User: How does this starting antibody Fv sit on its target, a 50S ribosomal protein L7ae-like protein from a Clostridiaceae bacterium?

Target: MLDALKRMDKVIGIKEARKAAEANRLESLIIANDADLRVVGQLKQLCEQQGVPVHRADSMKQLGRAAGIDVGASVVGILAEQKEN

Starting design: VH: DVQLQESGPGLVKPSQSLSLTCSVTGYSISSSGRWSWIRQFPGNKLEWMGYISSSGSTEFNPSLKSRFSITRDTSKNQFFLKLNSVTTEDTATYYCTRNGGKRRMFLFWGQGTSVTVSS VL: DIQLTQTTSSLSASLGDRVTISCRASQDIIGFLNWYQQKPDGTVKLLIYYASYLQSGVPSRFTASGSGRDYSLAISNLEQEDIATYFCQQFISDPWTFGGGTKLEIK

This is the structural model for those sequences.
């Protein structure tokens, strides 16, 4: 279902996604439906303020699998294509 | 303001190569973005053909196999489509496009150019 | 490849109506879907990006929603300029694919 994410440039987890958002490198953010909003809420708000689309995946287990890791993930950040100009 | 304009022959014979040009004004194709070709067949079906990025990297629809390439001339601010060994099934309207911001979408479109493959 | 199905290929409505155009993906695409308008002269314009975000300059009577496999575009207070064909497009998986289109006519 979400296996296509394995090929995308991405960051996994709140800390890495926040770093990418602050560096203006996020194309979009994916939050698992069963993630604790107390944990991910600041990141979600930051992305909304930046106009970064926020999407929901069914579960942390499903999102982690889609991102190519053996554990659940509360968030995955999809990275914009970086320019080497 | 970014503008794209397709140009090239409207008629190509089967087994020959199709070459099209996208001329870009208002923005440098080497600065940023994904510069794409999309075609629309008779009957309205749209097909993403591929892109060339501002760094020169390319990505192609697998359905085109090795027949398709995209190149560019940054000094003229143009990018090009080449499709080899065409058949009547390649008859379509061809569009060039650019994405918007950092997003995966087609924001800026040329007006399209009609290509007929016929004997 | 991910198939996008727009079940309704043609739709007829009156000025001032509200219409809804559907798009169903062959698998979950988690909102990685855009909507385009193609006018009769062939001009193409992005309406909605990432399932529900309205592109700048597009009238607010266009709205869109959806999740999982099911997405829709709604047009309220239909105007003559809305005569067009509407396409959905997914960008989660290569190759990026489009729906077959829904042609809107005003009767």
């Amino acid at each position: 279902m979400l296996d296509a994410l394995k090929r995308m440039d991405k960051v996994i987890g709140i800390k890495e996604a926040r770093k990418a958002a602050e560096a203006n490198r996020l194309e979009s953010l994916i939050i698992a439906n069963d993630a604790d909003l107390r944990v991910v809420g600041q990141l979600k708000q930051l992305c909304e303020q930046q106009g970064v689309p926020v999407h929901r995946a069914d579960s942390m287990k499903q999102l982690g699998r889609a991102a190519g890791i053996d554990v659940g993930a509360s968030v995955v950040g999809i990275l914009a294509e970086q320019k080497e100009n | 303001d970014v503008q794209l304009q397709e140009s090239g022959p409207g008629l190509v014979k089967p087994s020959q190569s199709l070459s099209l040009t996208c001329s870009v004004t208002g923005y440098s194709i080497s600065s940023s973005g994904r510069w794409s070709w999309i075609r629309q067949f008779p009957g309205n079906k749209l097909e993403w053909m591929g892109y060339i990025s501002s760094s020169g990297s390319t990505e192609f629809n697998p359905s085109l196999k090795s027949r398709f390439s995209i190149t560019r001339d940054t000094s003229k601010n143009q990018f090009f489509l080449k499709l080899n060994s065409v058949t009547t099934e390649d008859t379509a309207t061809y569009y060039c496009t650019r994405n918007g911001g950092k997003r995966r979408m087609f924001l800026f479109w040329g007006q399209g150019t009609s290509v007929t493959v016929s004997s | 490849d991910i198939q996008l199905t727009q079940t309704t290929s043609s739709l007829s409505a009156s000025l001032g109506d509200r219409v809804t155009i559907s798009c169903r993906a062959s698998q979950d695409i988690i909102g990685f879907l855009n909507w385009y308008q193609q006018k009769p002269d062939g001009t193409v314009k992005l309406l909605i990006y990432y399932a529900s975000y309205l592109q700048s300059g597009v009238p607010s009577r266009f709205t869109a929603s959806g999740s999982g496999r099911d997405y829709s575009l709604a047009i309220s207070n239909l105007e003559q300029e809305d005569i067009a064909t509407y396409f959905c497009q997914q960008f989660i998986s290569d190759p990026w694919t489009f729906g077959g289109g829904t042609k809107l006519e005003i009767k």

Reply: All structures and binding effects here are predictions from computer-modelled interfaces, not measurements. Numbering is sequential along each chain, and residues not marked heavy or light belong to the target.

The light chain covers the target's strands and N-terminal end. Light Y50 hydrogen-bonds to E27 and lies against S28, P53 and H55, light F32 rests on M8, I30 and H55, and light I92 meets L5. Heavy R34 and heavy R104 form salt bridges with E81 and E27 respectively, while heavy K102 hydrogen-bonds to N24 and heavy R103 to the G51 backbone.

User: Would light G31F bind less well than the starting design?

Reply: No, it is predicted to bind better. In CDR-L1, glycine only grazes target H55, whereas phenylalanine lies against H55 and R56. Light F32 gives up H55, but the light Y50 backbone gains a hydrogen bond to it, and heavy N99 gains one to E84. The ring probably helps by covering surface that glycine leaves bare. This becomes the working design.

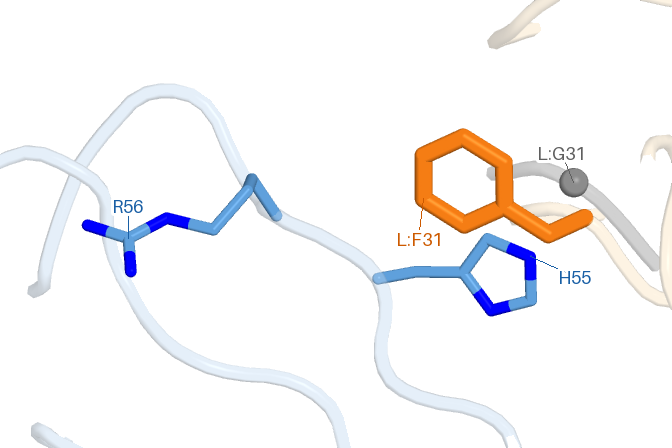
Light G31F beside target H55 and R56, with the old side chain gray, the new one orange and target residues blue. Only one of the repeated predictions is pictured each time, with dashes for its possible hydrogen bonds; the text counts only contacts that most of the models share.

User: Would heavy R103K with light S52R make binding worse or better?

Reply: Worse, by prediction, so neither is kept. Heavy R103 in CDR-H3 bonds to the target's G51 backbone, and light S52 in CDR-L2 skims H55. The variant has no reliable pose. A bulky arginine might crowd H55, but the two effects cannot be separated.

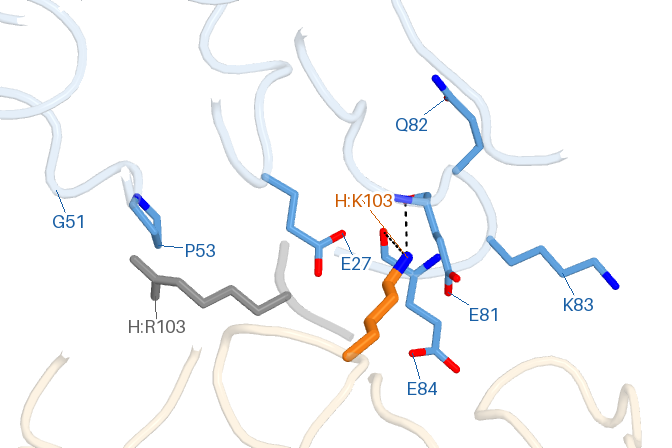
Heavy R103K with target G51, P53, E27 and E81.

User: Do heavy Y27R and heavy S31G together weaken or strengthen the grip?

Reply: Neither; the predicted grip is essentially unchanged. These CDR-H1 positions make no lasting target contact before or after, which probably explains it, though heavy N99 loses its bond to E84 and light D28 leaves L2. The working design stays.

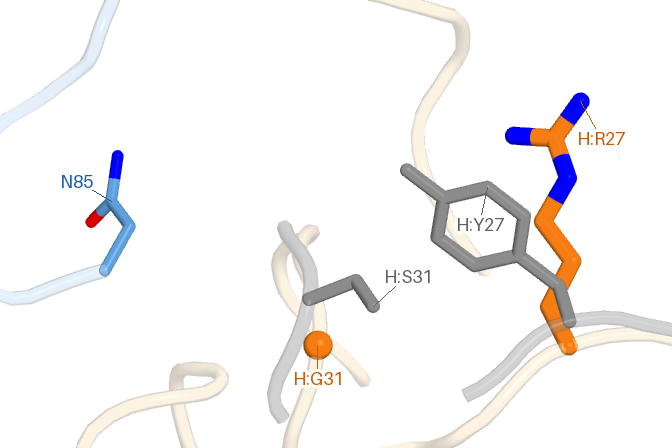
Heavy Y27R and heavy S31G with target N85.

User: Does light D28L improve affinity?

Reply: No, predicted affinity drops, and the aspartate stays. It sits in CDR-L1 against target L2, so leucine might seem a natural partner, yet the variant cannot be placed with confidence. The contacts do not explain why.

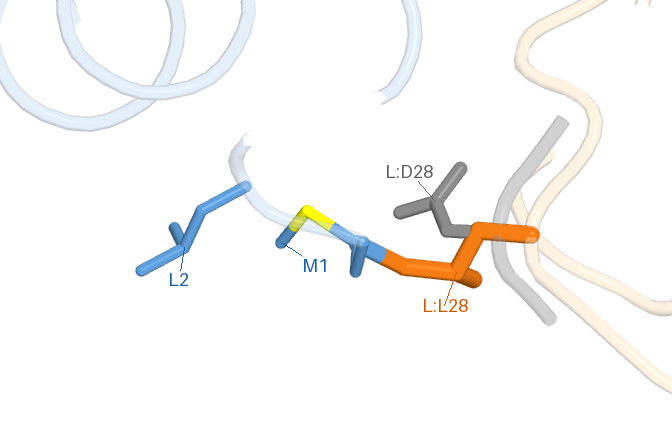
Light D28L near target M1 and L2.

User: Is heavy R103N with light F32M an upgrade?

Reply: Yes, a predicted upgrade, and both join the working design. Heavy N103 gives up the G51 bond and finds no regular partner, while light M32 touches M8 and I78 as phenylalanine does. The binder shifts: light D28 bonds to the L2 backbone, heavy R104 loses a salt bridge to E81, and heavy R34 comes near the like-charged K83. Flexible methionine may suit this hydrophobic patch, but neither substitution can be credited alone.

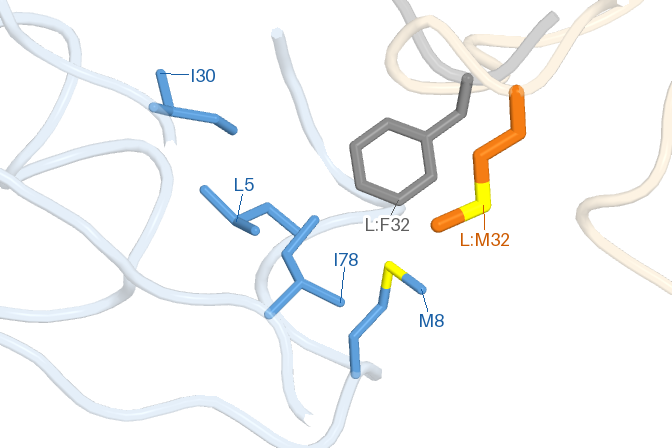
Light F32M among target L5, M8, I30 and I78.

User: Which word fits binding with heavy S53A and light F91M: stronger or weaker?

Reply: Neither; it is computed to be about equal, and they are left out. In CDR-H2, heavy A53 just reaches target E84, and in CDR-L3, light M91 loses the phenylalanine's faint touch on E27. Heavy R104 regains its bridge to E81, to no clear benefit. Both positions appear peripheral.

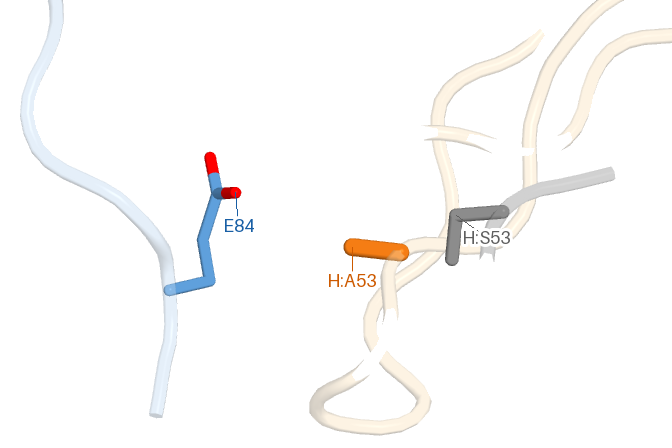
Heavy S53A beside target E84.

User: Would light F31L bind less well than the working design?

Reply: Yes, much less well in the prediction, so light F31 stays. Its ring lies on target H55, and with leucine no dependable pose emerges. Hydrophobicity alone seems insufficient: a flat ring probably fits against histidine better than a branched side chain does.

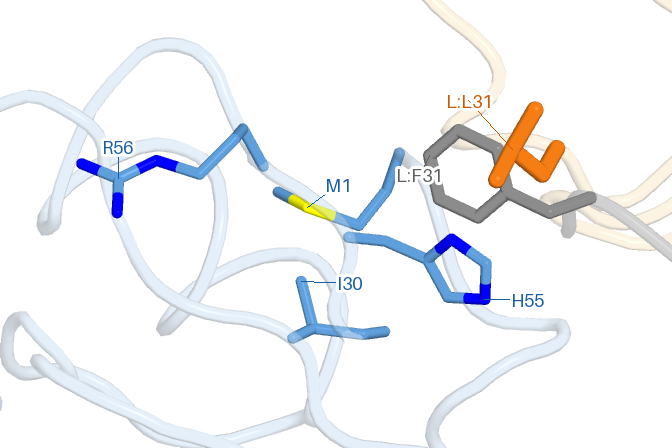
Light F31L with target I30, H55 and R56.

User: Would light A51T make binding worse or better?

Reply: Neither, as modelled. Alanine and threonine both merely brush target H55 from CDR-L2, so the added hydroxyl and methyl seem to find little to do. Heavy K102 loses a bond to the L26 backbone. The alanine is retained.

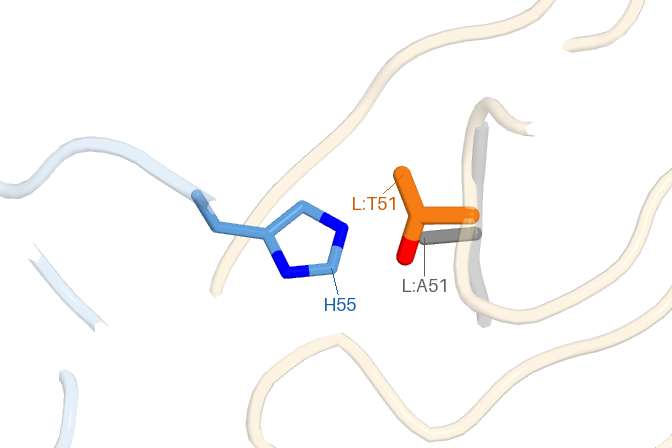
Light A51T beside target H55.

User: Do heavy G33I and light F31G weaken or strengthen the grip?

Reply: They are predicted to weaken it greatly, and both are discarded. Heavy G33 in CDR-H1 lightly touches target N85, light F31 covers H55, and the variant's placement is uncertain. Removing the ring undoes the first round's substitution, a plausible cause, though isoleucine could also strain a loop built around glycine.

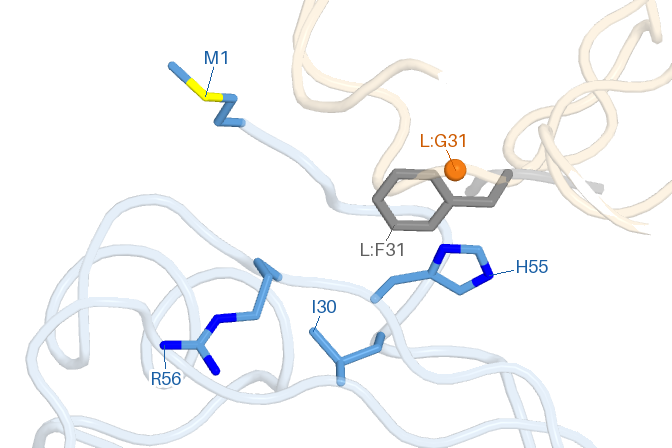
Light F31G with target I30, H55 and R56.

User: Does light Y50L improve affinity?

Reply: No, predicted affinity falls sharply, so the tyrosine stays. From CDR-L2 it hydrogen-bonds to target E27 and S28, lies against both as well as P53 and H55, and bonds to H55 through its backbone. The leucine variant has no trustworthy pose. Leucine offers neither a broad ring nor a hydroxyl, and this partly polar surface probably uses both.

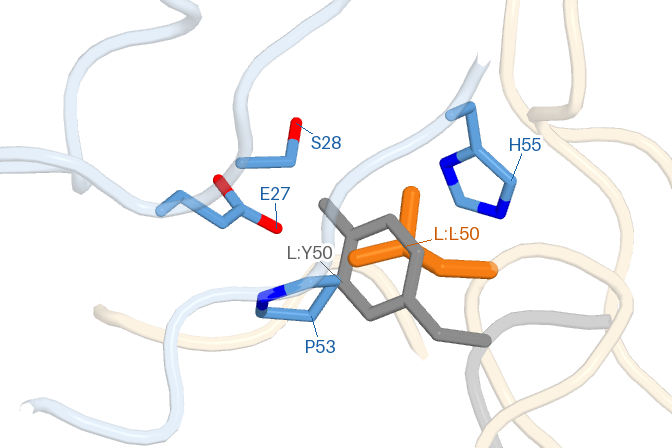
Light Y50L facing target E27, S28, P53 and H55.

User: Is light M32F with light F91K an upgrade?

Reply: No, a predicted downgrade, and neither is adopted. Light F32 meets target M8 and I78 just as methionine does, while light K91 forms no salt bridge with E27 and loses even the glancing contact there. An unpaired charge or a stiffer fit could be responsible, but the contacts leave that open.

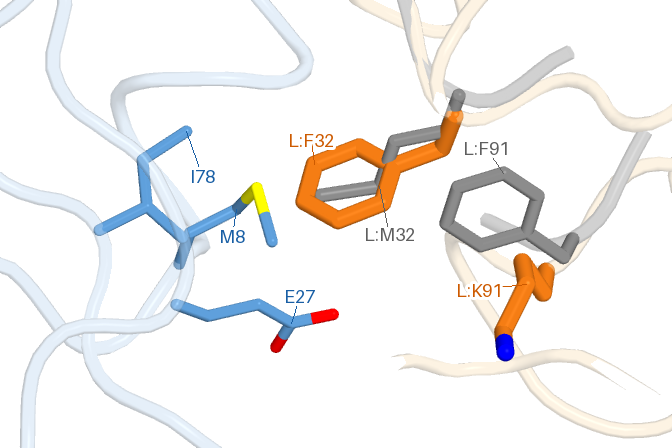
Light M32F and light F91K with target M8, E27 and I78.

User: Stronger or weaker binding with light Y50K and light Y53F?

Reply: Far weaker, by prediction, with no convincing pose, so both tyrosines remain. Lysine could in principle pair with target E27, but it lacks the ring that light Y50 spreads across the strands. Light Y53, also in CDR-L2, rests on P53 and bonds to the V54 backbone, probably through the hydroxyl that phenylalanine lacks. Either loss could contribute.

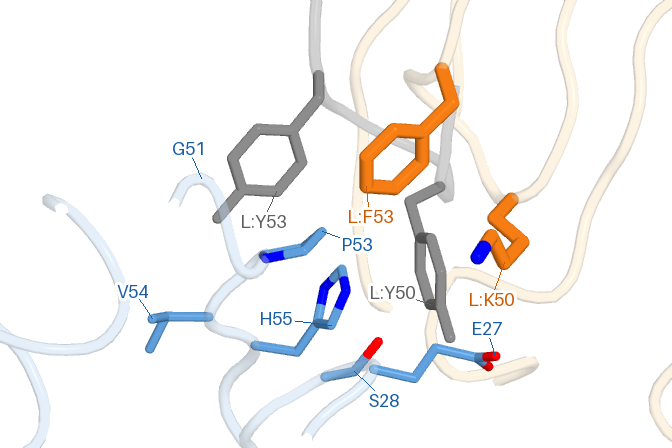
Light Y50K and light Y53F with target E27, S28, P53, V54 and H55.

User: Would light F31Y with light Y50T bind less well than the working design?

Reply: Yes, it is expected to bind far less well, and the pair is dropped. Both original rings contact target H55, and the variant settles into no clear pose. Threonine has a hydroxyl but probably too little reach to replace light Y50. That loss could account for the result, so tyrosine at light 31 cannot be judged separately.

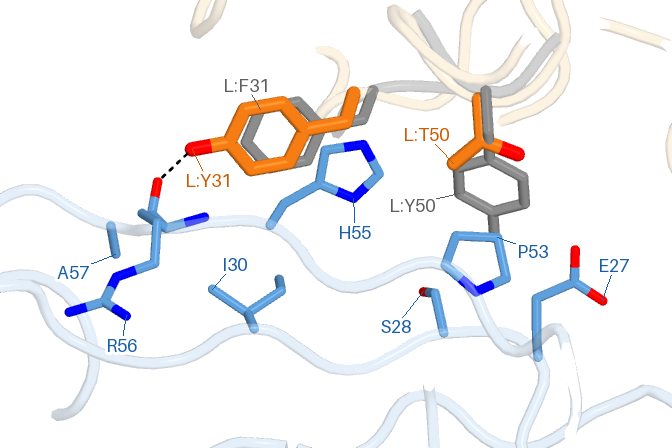
Light F31Y and light Y50T with target E27, S28, P53, H55 and R56.

User: Would heavy R34F with heavy R104L make binding worse or better?

Reply: Much worse, as computed, so both arginines stay. Heavy R104 in CDR-H3 forms a salt bridge with target E27, which leucine cannot do. Phenylalanine would remove the like-charge pairing of heavy R34, in CDR-H1, with K83, yet no reliable pose results. Stripping positive charge from beside the target's glutamates is a likely cost.

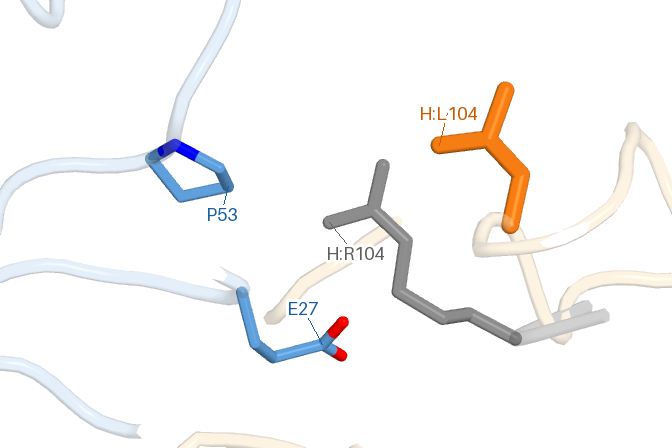
Heavy R104L near target E27 and P53, with the variant laid onto the earlier design's pose.

User: Do heavy S57K and heavy N99R weaken or strengthen the grip?

Reply: They are predicted to strengthen it greatly, and both enter the working design. Neither original residue holds a lasting contact. Now heavy K57 in CDR-H2 lies against target E84, and heavy R99 in CDR-H3 forms a salt bridge with E81. The binder repositions, and heavy R34 trades its closeness to K83 for contact with E81 and E84 and a bond to the Q82 backbone. Long cationic side chains seem to suit this glutamate-bearing tail, though their individual shares are unknown.

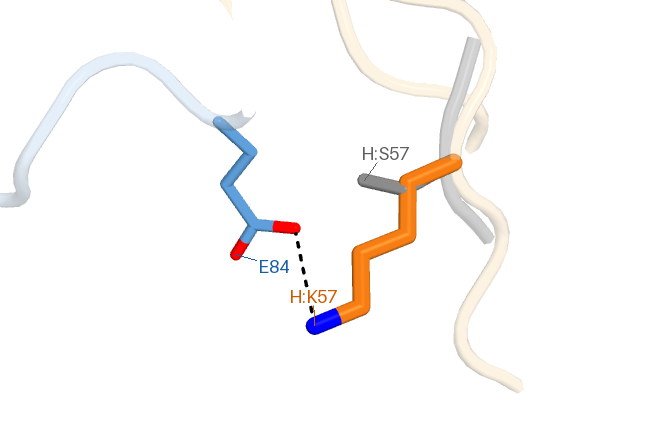
Heavy S57K beside target E84, with the previous binder laid onto the variant's pose.

User: Does heavy R104K with light D28M improve affinity?

Reply: No, modelled affinity drops steeply, and neither is kept. Heavy K104 forms salt bridges with target E27 and E81 but loses the contact with M8, the backbone bond to E27 and the bond to the L79 backbone. Light M28 touches M1 as aspartate does. The pose moves, and heavy R34 loses its packing on E81 and its Q82 bond. Arginine's broad guanidinium may supply more than charge, although light D28M could share the blame.

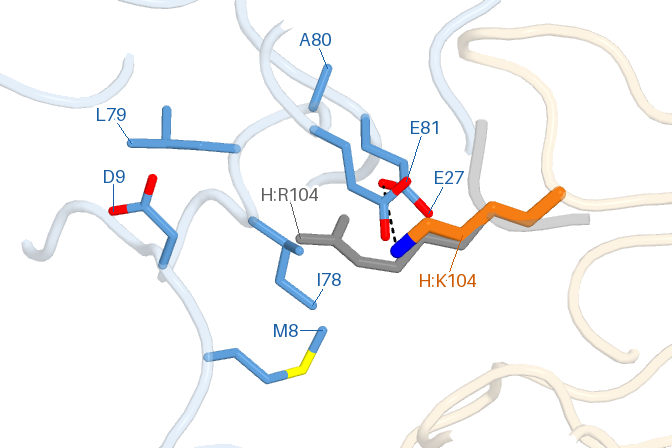
Heavy R104K among target M8, E27, L79 and E81.

User: Is heavy S53T an upgrade?

Reply: No, it is predicted to be a sideways move, so serine stays. Threonine turns a slight touch on target E84 into fuller contact, but an extra methyl probably offers little to a charged residue.

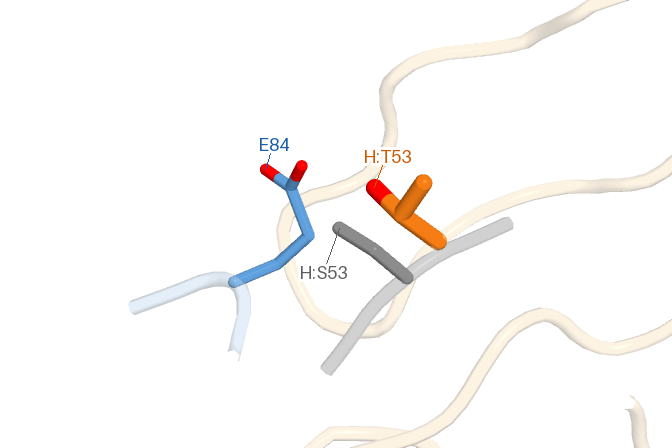
Heavy S53T beside target E84.

User: Stronger or weaker binding with light F31G and light M32F?

Reply: Far weaker, by prediction, and both are rejected. Glycine only grazes target H55 and gives up R56. Light F32 keeps L5, M8 and I78 and adds I30, while light Y53 leaves H55 and heavy R34 loses its Q82 bond. The missing ring at light 31 is the likelier cause, given the first round, though this pair does not isolate it.

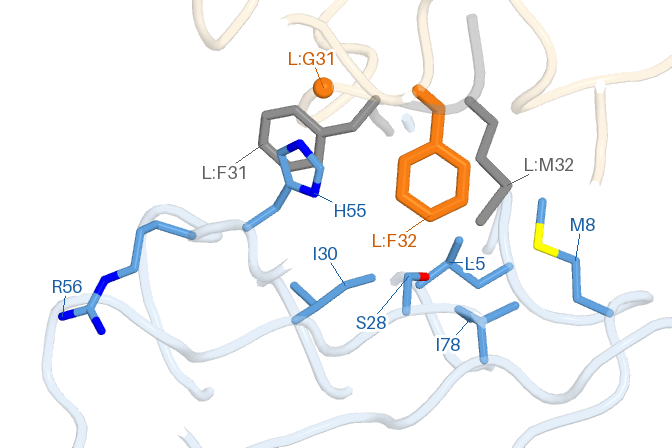
Light F31G and light M32F with target L5, M8, I30, H55, R56 and I78.

User: Which design comes out best, and what does this target want from a binder?

Reply: The best carries light G31F and F32M with heavy S57K, N99R and R103N. Its interface is modelled with confidence, and it is predicted to bind far better than the start.

Best design: VH: DVQLQESGPGLVKPSQSLSLTCSVTGYSISSSGRWSWIRQFPGNKLEWMGYISSSGKTEFNPSLKSRFSITRDTSKNQFFLKLNSVTTEDTATYYCTRRGGKNRMFLFWGQGTSVTVSS VL: DIQLTQTTSSLSASLGDRVTISCRASQDIIFMLNWYQQKPDGTVKLLIYYASYLQSGVPSRFTASGSGRDYSLAISNLEQEDIATYFCQQFISDPWTFGGGTKLEIK

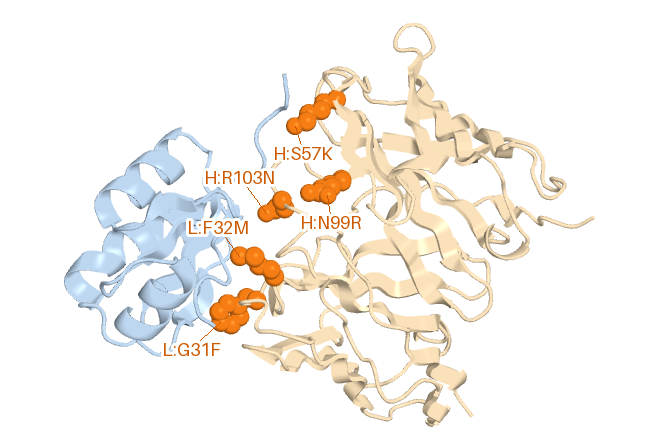
The whole final complex, with the target pale blue, the binder pale orange and side chains that differ from the start as orange spheres.

On the target's strands, the predictions favor aromatic rings: light F31 against H55 and R56, and light Y50 across E27, S28, P53 and H55, with light Y53 alongside. The hydrophobic patch of L5, M8 and I78 takes light M32, although methionine's advantage is never isolated.

For the acidic residues, they favor long, positively charged side chains: heavy R104 at E27, heavy R99 at E81, heavy K57 at E84, and heavy R34 bridging E81 and E84.

They argue against non-aromatic residues at light 31 or 50 and leucine at light 28. Less certainly, since those substitutions come in pairs, they discourage replacing heavy R34 or R104, even with lysine at heavy 104. Small changes at heavy 53 or light 51 bring no predicted gain.